# Fitting an antibody to a charged, helical surface

A surface rich in glutamate, lysine and arginine poses an awkward chemical problem. These side chains are comfortable in water, and a binder that covers them must make up for the water it displaces. Opposite charges also sit close together, so a group that suits one residue may repel its neighbor.

Our site is just such a patch, made of helices and adjoining loops on cytochrome c oxidase assembly factor 6 from Microbotryum. The binder is an antibody Fv. All structures here are modeled, and every effect on binding is a prediction rather than a measurement.

Target sequence: MWPFSSSSSTSTASTSTSALPAGSPSSIPDRSARQACWDHRDAYFGCLEKNGVIVPGAEKEKGLCQNEREGYEARCAQSWVDYFNKRRLLQLRQDRMNAQQAEQLKAQGGIQR

Starting design: VH: QVQLKQSDAELVKPGASVKISCKASGYTFKNQALHWVKQKPEQGLDWIGYILLSDGAVKYNEKFKDKVTLTADKSSSTASMHLNSLTSEDSAVYFCKRWQNFLQYWGQGTTLTVSS VL: DILMTQSHKFMSTSVGDRVSITCKASQDIGNSVAWYQQKPGRSPKVLIYSASNRATGVPDRFTGSGSGTDFTLTISNVQSEDLTDYFCQQYYRLRQTFGVGTKLELK

Backbone model:
Amino acid sequence: MWPFSSSSSTSTASTSTSALPAGSPSSIPDRSARQACWDHRDAYFGCLEKNGVIVPGAEKEKGLCQNEREGYEARCAQSWVDYFNKRRLLQLRQDRMNAQQAEQLKAQGGIQR
Amino acid sequence: QVQLKQSDAELVKPGASVKISCKASGYTFKNQALHWVKQKPEQGLDWIGYILLSDGAVKYNEKFKDKVTLTADKSSSTASMHLNSLTSEDSAVYFCKRWQNFLQYWGQGTTLTVSS
Amino acid sequence: DILMTQSHKFMSTSVGDRVSITCKASQDIGNSVAWYQQKPGRSPKVLIYSASNRATGVPDRFTGSGSGTDFTLTISNVQSEDLTDYFCQQYYRLRQTFGVGTKLELK
């Protein structure tokens, strides 16, 4: 899965090279370009989340998040866009499974509902 | 209403460079993309790329990356396309276009003729 | 790239006829298709967006249909001014691609 932390402290003082997560595309942009890509990715995914969109691309038919998508695809190479979109879907699927498991455990332990 | 006004037709010699402009009017400024399309006579359309007016970020079709440079002037809401090292294959009508809520707006086109 | 294929470069028809122009996408693009009419020397005019929605001012005789990979522009009661070029365009990706066009000619 792509890093869960696109550094939440996007401090401009942080210029160190971060290790790429397993499964990342082989080409690596420079640090400044990576940060711009990550910022625009997060804006697009934030827009998807705000509008309840799970699969990147499903928002297109309703005219949602187009400006965010344009920024994302201008700042990230297409191979990274494809990678991040796939990883988001996989992560959300895993999160749903984990939430269902946690709810099942509460029901067993709490004798509720 | 959104309108896209392009610069006048150009007649240029091979080897020269040219700049084609597209001025957007109507209120929008953040993350607004302008796309560029090439149309040769009696042929299909080729997508060239887009530029964000907000910060000048660009995405190019690889076919055009060595031919075309896109720039933007946010203060005038004007995008420009610079074509270098012109040949007869560059003779075409060039359009800028813009998306707004899935509605697509086209400039009137700029005819470029490269002739010796 | 998402290829947009119009199988007929030319189609012959008569005024008053019904004609259908097809466009096939190389992958599922939902309804992210626009249809354009283009007269010589003019910029393209949007007829249909989102596969089936008529743009403002477009006559009712123009209808769009299809989803996924197979799309159709239908012109009922063809008029003489309709004898021009038509092409499809996908906007599923921001890298847009276009059909090569179908020229509608008098039979």

Numbering runs sequentially along each chain, without an antibody numbering scheme. Binder residues are marked heavy or light, and all others belong to the target.

At the start, the heavy chain's CDR-H1 and CDR-H2 loops cover the target helix from E70 to R75, where heavy D55 forms a salt bridge with R75. CDR-H3 lies against E61, K62, G63 and Q66. The light chain meets K60 and E61 and also reaches R69, E70 and E73. Each round mutates the best design so far, which we call the working design.

## Round 1: Light Y92->R

Predicted engagement of the target intensifies with light Y92->R. The tyrosine in CDR-L3 rests against K60 and hydrogen bonds to it through its backbone. Arginine keeps that bond and lays its side chain against G57 and A58, so its reach may be what helps.

Other contacts rearrange too. Light Y91 and heavy N101 gain backbone hydrogen bonds to K60 and Q66, respectively, while light L94 comes away from R69 and E70. The mutation is carried forward.

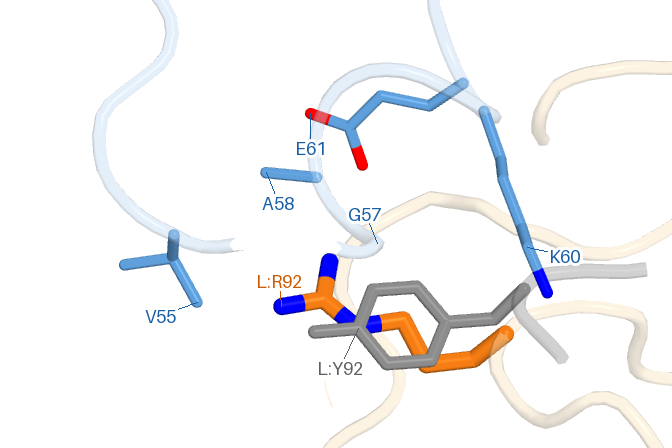
Light Y92->R near target G57, A58 and K60, with the old binder overlaid on the new pose, the old side chain gray, the new one orange and target residues blue. The close-ups each come from a single predicted structure, whose polar contacts are dashed; a bond that most other predictions lack is treated as absent in the text.

## Round 2: Heavy F102->V

In terms of predicted binding, heavy F102->V is neither a gain nor a loss. The phenylalanine in CDR-H3 covers E61, K62 and G63, whereas valine only grazes K62. The contacts do not explain why losing so much packing costs so little. The working design keeps phenylalanine.

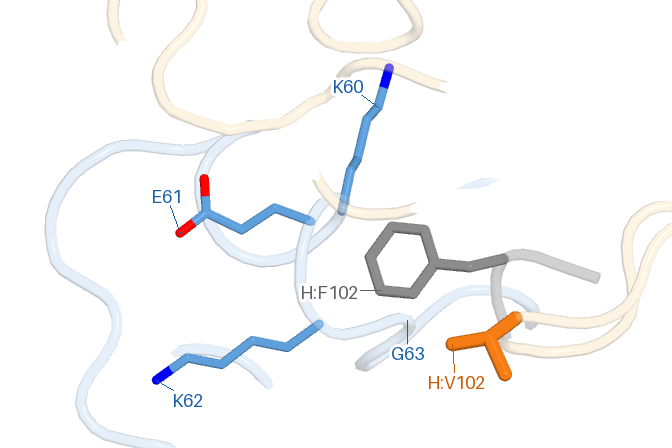
Heavy F102->V beside target E61, K62 and G63.

## Round 3: Heavy Q100->D and light Y91->E

Versus the working design, the variant with heavy Q100->D and light Y91->E is predicted to bind far worse. Heavy Q100 in CDR-H3 only brushes Q66, but light Y91 in CDR-L3 holds K60 through packing and a backbone hydrogen bond.

The variant cannot be placed reliably, so its contacts are unknown. Losing the ring or partly burying new acids could each be costly, and the nearby K60 does not appear to make up for it.

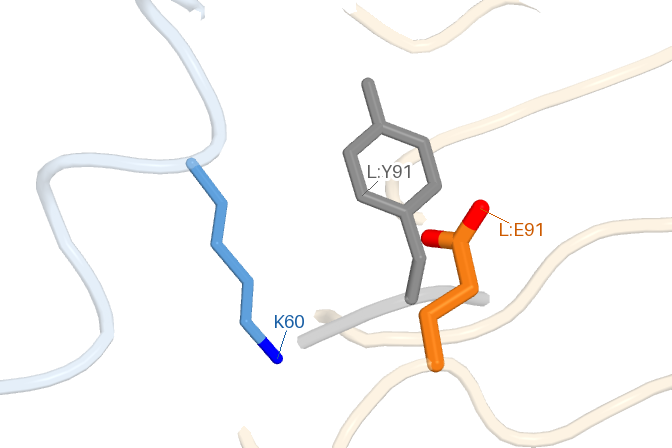
Light Y91->E next to target K60.

## Round 4: Light R92->V and light L94->E

Together, light R92->V and light L94->E are predicted to leave the antibody a much poorer binder. In the working design, the arginine reaches G57 and A58, while the leucine sits loosely near K60, E73 and Q78.

No trustworthy pose emerges for this CDR-L3 variant. Valine may be too short to replace arginine, and glutamate may repel E73, but we cannot separate the effects. Both mutations are dropped.

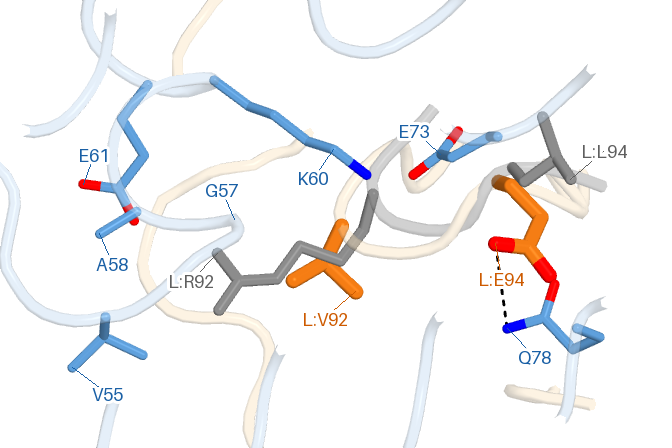
Light R92->V and light L94->E with target G57, A58, K60, E73 and Q78.

## Round 5: Heavy A33->S and heavy L52->I

One would expect the variant with heavy A33->S and heavy L52->I to bind more tightly than the working design. In CDR-H1, alanine simply rests against E70, whereas serine hydrogen bonds to it. In CDR-H2, leucine's packing against A74 gives way to isoleucine's faint contacts along the helix.

A small hydroxyl is a natural partner for a carboxylate, making serine a plausible contributor, though neither mutation is tested alone. Both are kept.

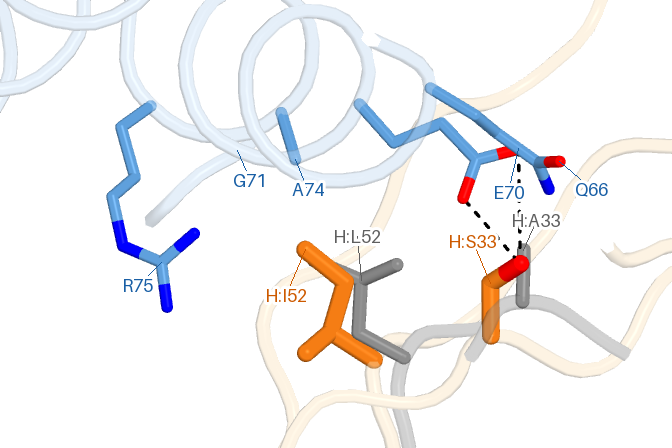
Heavy A33->S and heavy L52->I facing target E70, G71, A74 and R75.

## Round 6: Heavy Y50->N

When heavy Y50->N is introduced into the working design, modeled binding is greatly weakened. This CDR-H2 tyrosine lies across E70 and A74 and hydrogen bonds to the backbone of E70. Asparagine hardly reaches E70.

The pose shifts, and although heavy S33 and heavy I52 find new contacts, heavy K59 loses its hold on E73, C76 and Q78. The tyrosine seems to help seat the whole loop on the helix, and it stays.

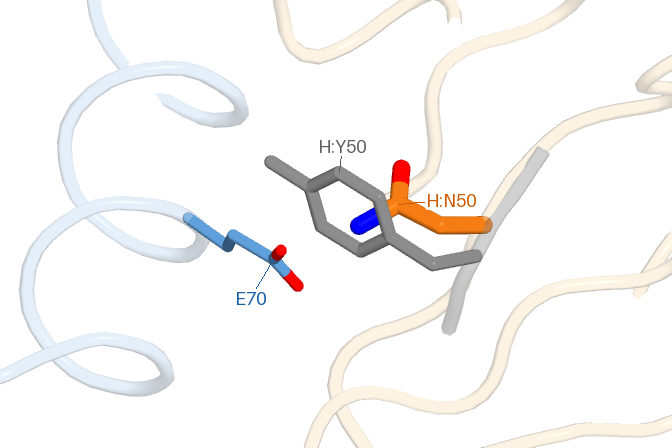
Heavy Y50->N at target E70, with the old binder overlaid on the new pose.

## Round 7: Light R93->Y

With light R93->Y, computed engagement of the target grows stronger. Both residues make only glancing contact with K60 from CDR-L3, so the contacts offer no explanation. Removing a positive charge near that lysine might ease repulsion, or the ring might steady the loop. The tyrosine joins the working design.

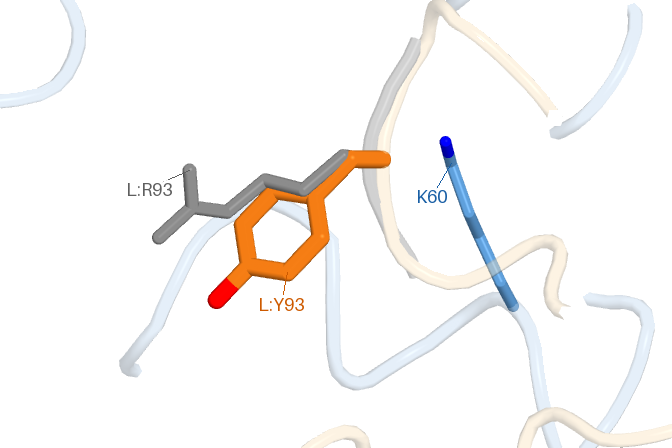
Light R93->Y near target K60.

## Round 8: Light R92->S

For predicted binding, light R92->S is a large step backward. Serine preserves the backbone hydrogen bond to K60 but gives up arginine's contact with G57. Since tyrosine, arginine and serine all make that bond, the differences among them probably come from the side chain, through its reach or its charge. Arginine remains.

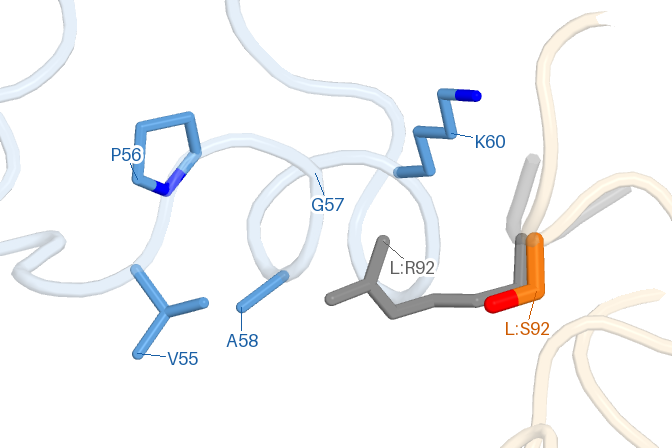
Light R92->S alongside target V55, P56, G57, A58 and K60.

## Round 9: Heavy W99->K

Compared with the working design, heavy W99->K is predicted to bind far worse. Both residues form a backbone hydrogen bond from CDR-H3 to Q66, and lysine even adds packing there, so target contacts do not account for the drop. The broad tryptophan ring may support the antibody's own loops in a way that a flexible, charged chain cannot. The mutation is discarded.

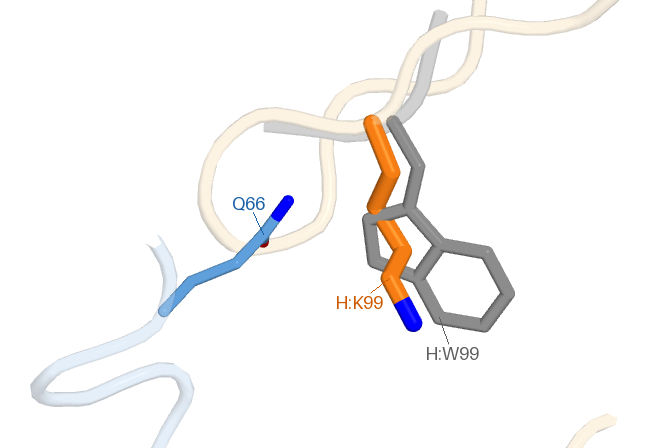
Heavy W99->K beside target Q66.

## Round 10: Heavy N101->G and light Y91->F

Heavy N101->G and light Y91->F together are predicted to make the antibody a better binder. The CDR-H3 asparagine only skims G63 and Q66, and glycine retains a faint contact with Q66. In CDR-L3, phenylalanine loses the backbone hydrogen bond to K60 but lies against both K60 and E61.

The ring may suit the hydrocarbon stems of these charged residues, while glycine may let its loop relax. Either could be responsible, and both are carried forward.

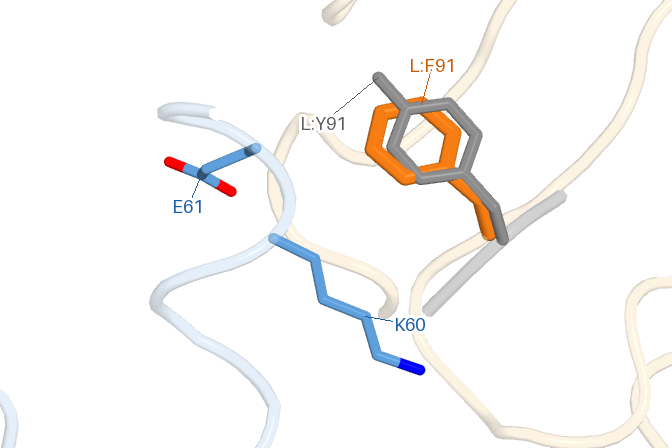
Light Y91->F with target K60 and E61.

## Round 11: Heavy G101->F and heavy F102->Y

With heavy G101->F and heavy F102->Y, one would expect much weaker binding. Beforehand, glycine sits just within reach of Q66 and phenylalanine spans E61 to G63. Afterward, the pose is too uncertain to read contacts from. Adding a ring and a hydroxyl at adjacent positions may crowd CDR-H3. The working design is unchanged.

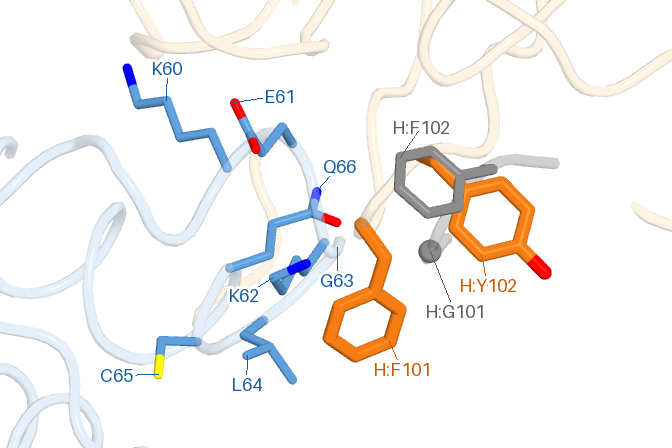
Heavy G101->F and heavy F102->Y along target K60 to Q66, with the variant overlaid on the earlier design's pose.

## Round 12: Heavy I52->V and light F91->Y

Introducing heavy I52->V and light F91->Y weakens predicted binding. Valine keeps isoleucine's marginal contacts with A74 and R75 but not those with E70 and G71. The restored tyrosine regains its backbone bond to K60 and loses the packing against E61.

Heavy K59 also gains a bond to the backbone of C76, so extra hydrogen bonds are no guarantee of progress. The result fits a preference for light F91, although valine could equally be the cause. Neither mutation is kept.

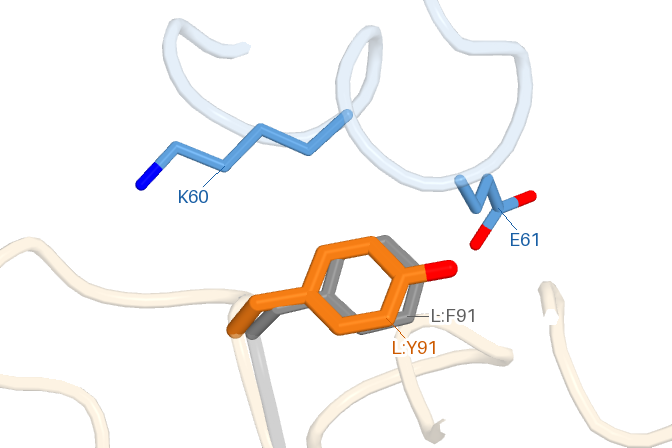
Light F91->Y next to target K60 and E61.

## Round 13: Light F91->H

Modeled engagement wanes sharply with light F91->H. Where phenylalanine presses against K60 and E61, histidine just brushes K60. Because this mutation comes alone, it suggests that aromaticity is not enough here, and that the position favors a larger, less polar ring. Phenylalanine stays.

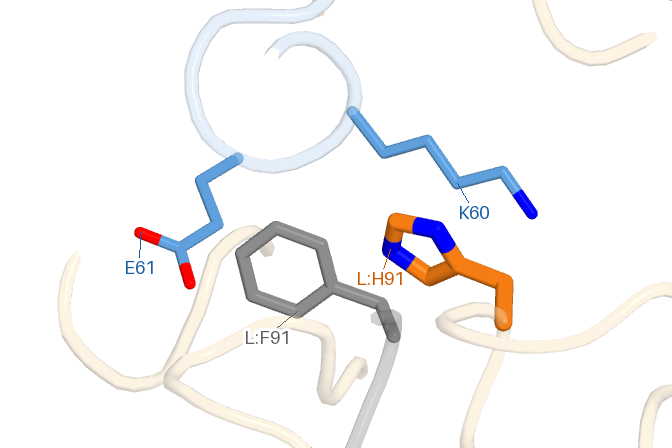
Light F91->H facing target K60 and E61.

## Round 14: Heavy K59->Y and light N31->K

In terms of computed binding, heavy K59->Y with light N31->K is a step backward. In CDR-H2, tyrosine keeps lysine's packing against E73 and its hydrogen bond to Q78, but loses the bond to the E73 backbone and the contact with A74. In CDR-L1, the new lysine meets E61 much as asparagine does.

Elsewhere, heavy Y50 trades packing against A74 for a hydrogen bond to E73, among other small exchanges. The lost backbone bond may matter, but the pairing leaves that unresolved. Both mutations are set aside.

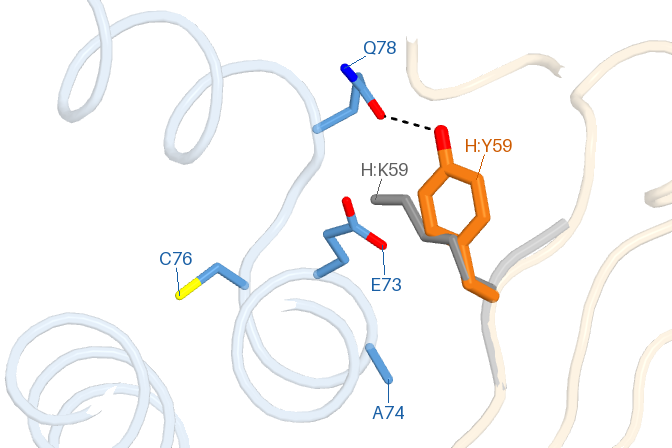
Heavy K59->Y among target E73, A74, C76 and Q78.

## Round 15: Heavy G101->H

Versus the working design, heavy G101->H is expected to bind far worse. Glycine lies near Q66, whereas histidine meets L89, outside the original site, in a shifted pose. As in round 11, a ring at this position may be too bulky for the original fit. Glycine is retained.

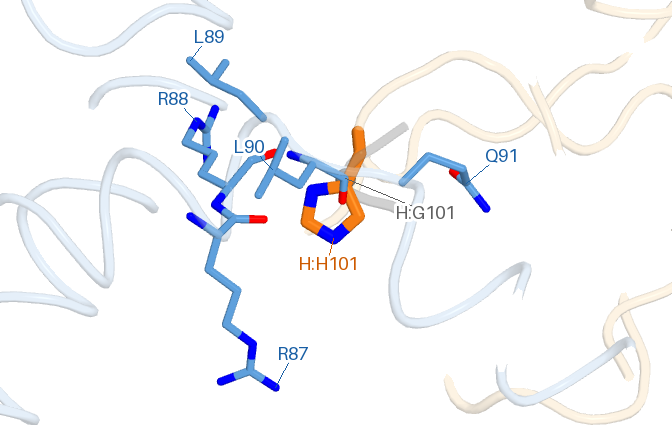
Heavy G101->H near target R87 to Q91, with the old binder overlaid on the new pose.

## What this target wants

The best design overall is the one from round 10, which has a confidently modeled interface and is predicted to bind far better than the start. It carries heavy A33->S, heavy L52->I, heavy N101->G, light Y91->F, light Y92->R and light R93->Y.

Final design: VH: QVQLKQSDAELVKPGASVKISCKASGYTFKNQSLHWVKQKPEQGLDWIGYIILSDGAVKYNEKFKDKVTLTADKSSSTASMHLNSLTSEDSAVYFCKRWQGFLQYWGQGTTLTVSS VL: DILMTQSHKFMSTSVGDRVSITCKASQDIGNSVAWYQQKPGRSPKVLIYSASNRATGVPDRFTGSGSGTDFTLTISNVQSEDLTDYFCQQFRYLRQTFGVGTKLELK

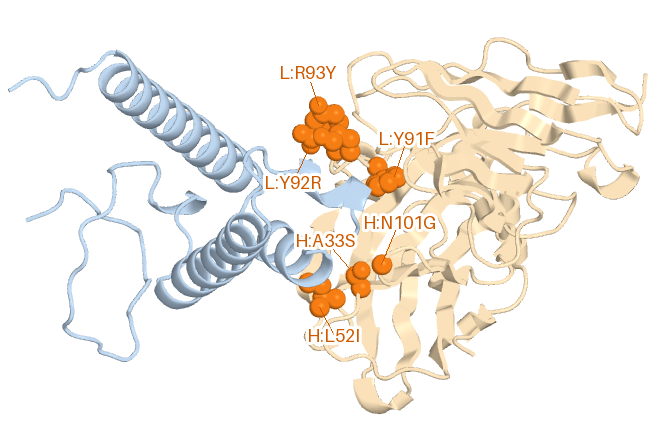
The whole final complex, with the target pale blue, the binder pale orange and side chains that differ from the start as orange spheres.

Along the target helix, the predictions favor well-placed polar partners around an aromatic anchor. Heavy Y50 covers E70 and A74, while heavy S33 and heavy H35 hydrogen bond to E70. Heavy D55 pairs with R75, and heavy K59 bonds to Q78 and the backbone of E73.

From G57 to E61, they favor a nonpolar ring at light 91, a long arginine at light 92, and tyrosine over arginine at light 93. Light N31 and light S50 add hydrogen bonds to E61. In CDR-H3, they favor tryptophan at heavy 99 beside Q66 and a small residue at heavy 101, while heavy 102 accepts valine as well as phenylalanine.

The predictions argue against shortening heavy Y50 or light R92, swapping heavy W99 for lysine or light F91 for histidine, and putting a ring at heavy 101. New acids in CDR-L3 also look risky, though they appear only in paired mutations. For all its charge, this surface seems to reward close packing and well-aimed hydrogen bonds more than simple charge matching.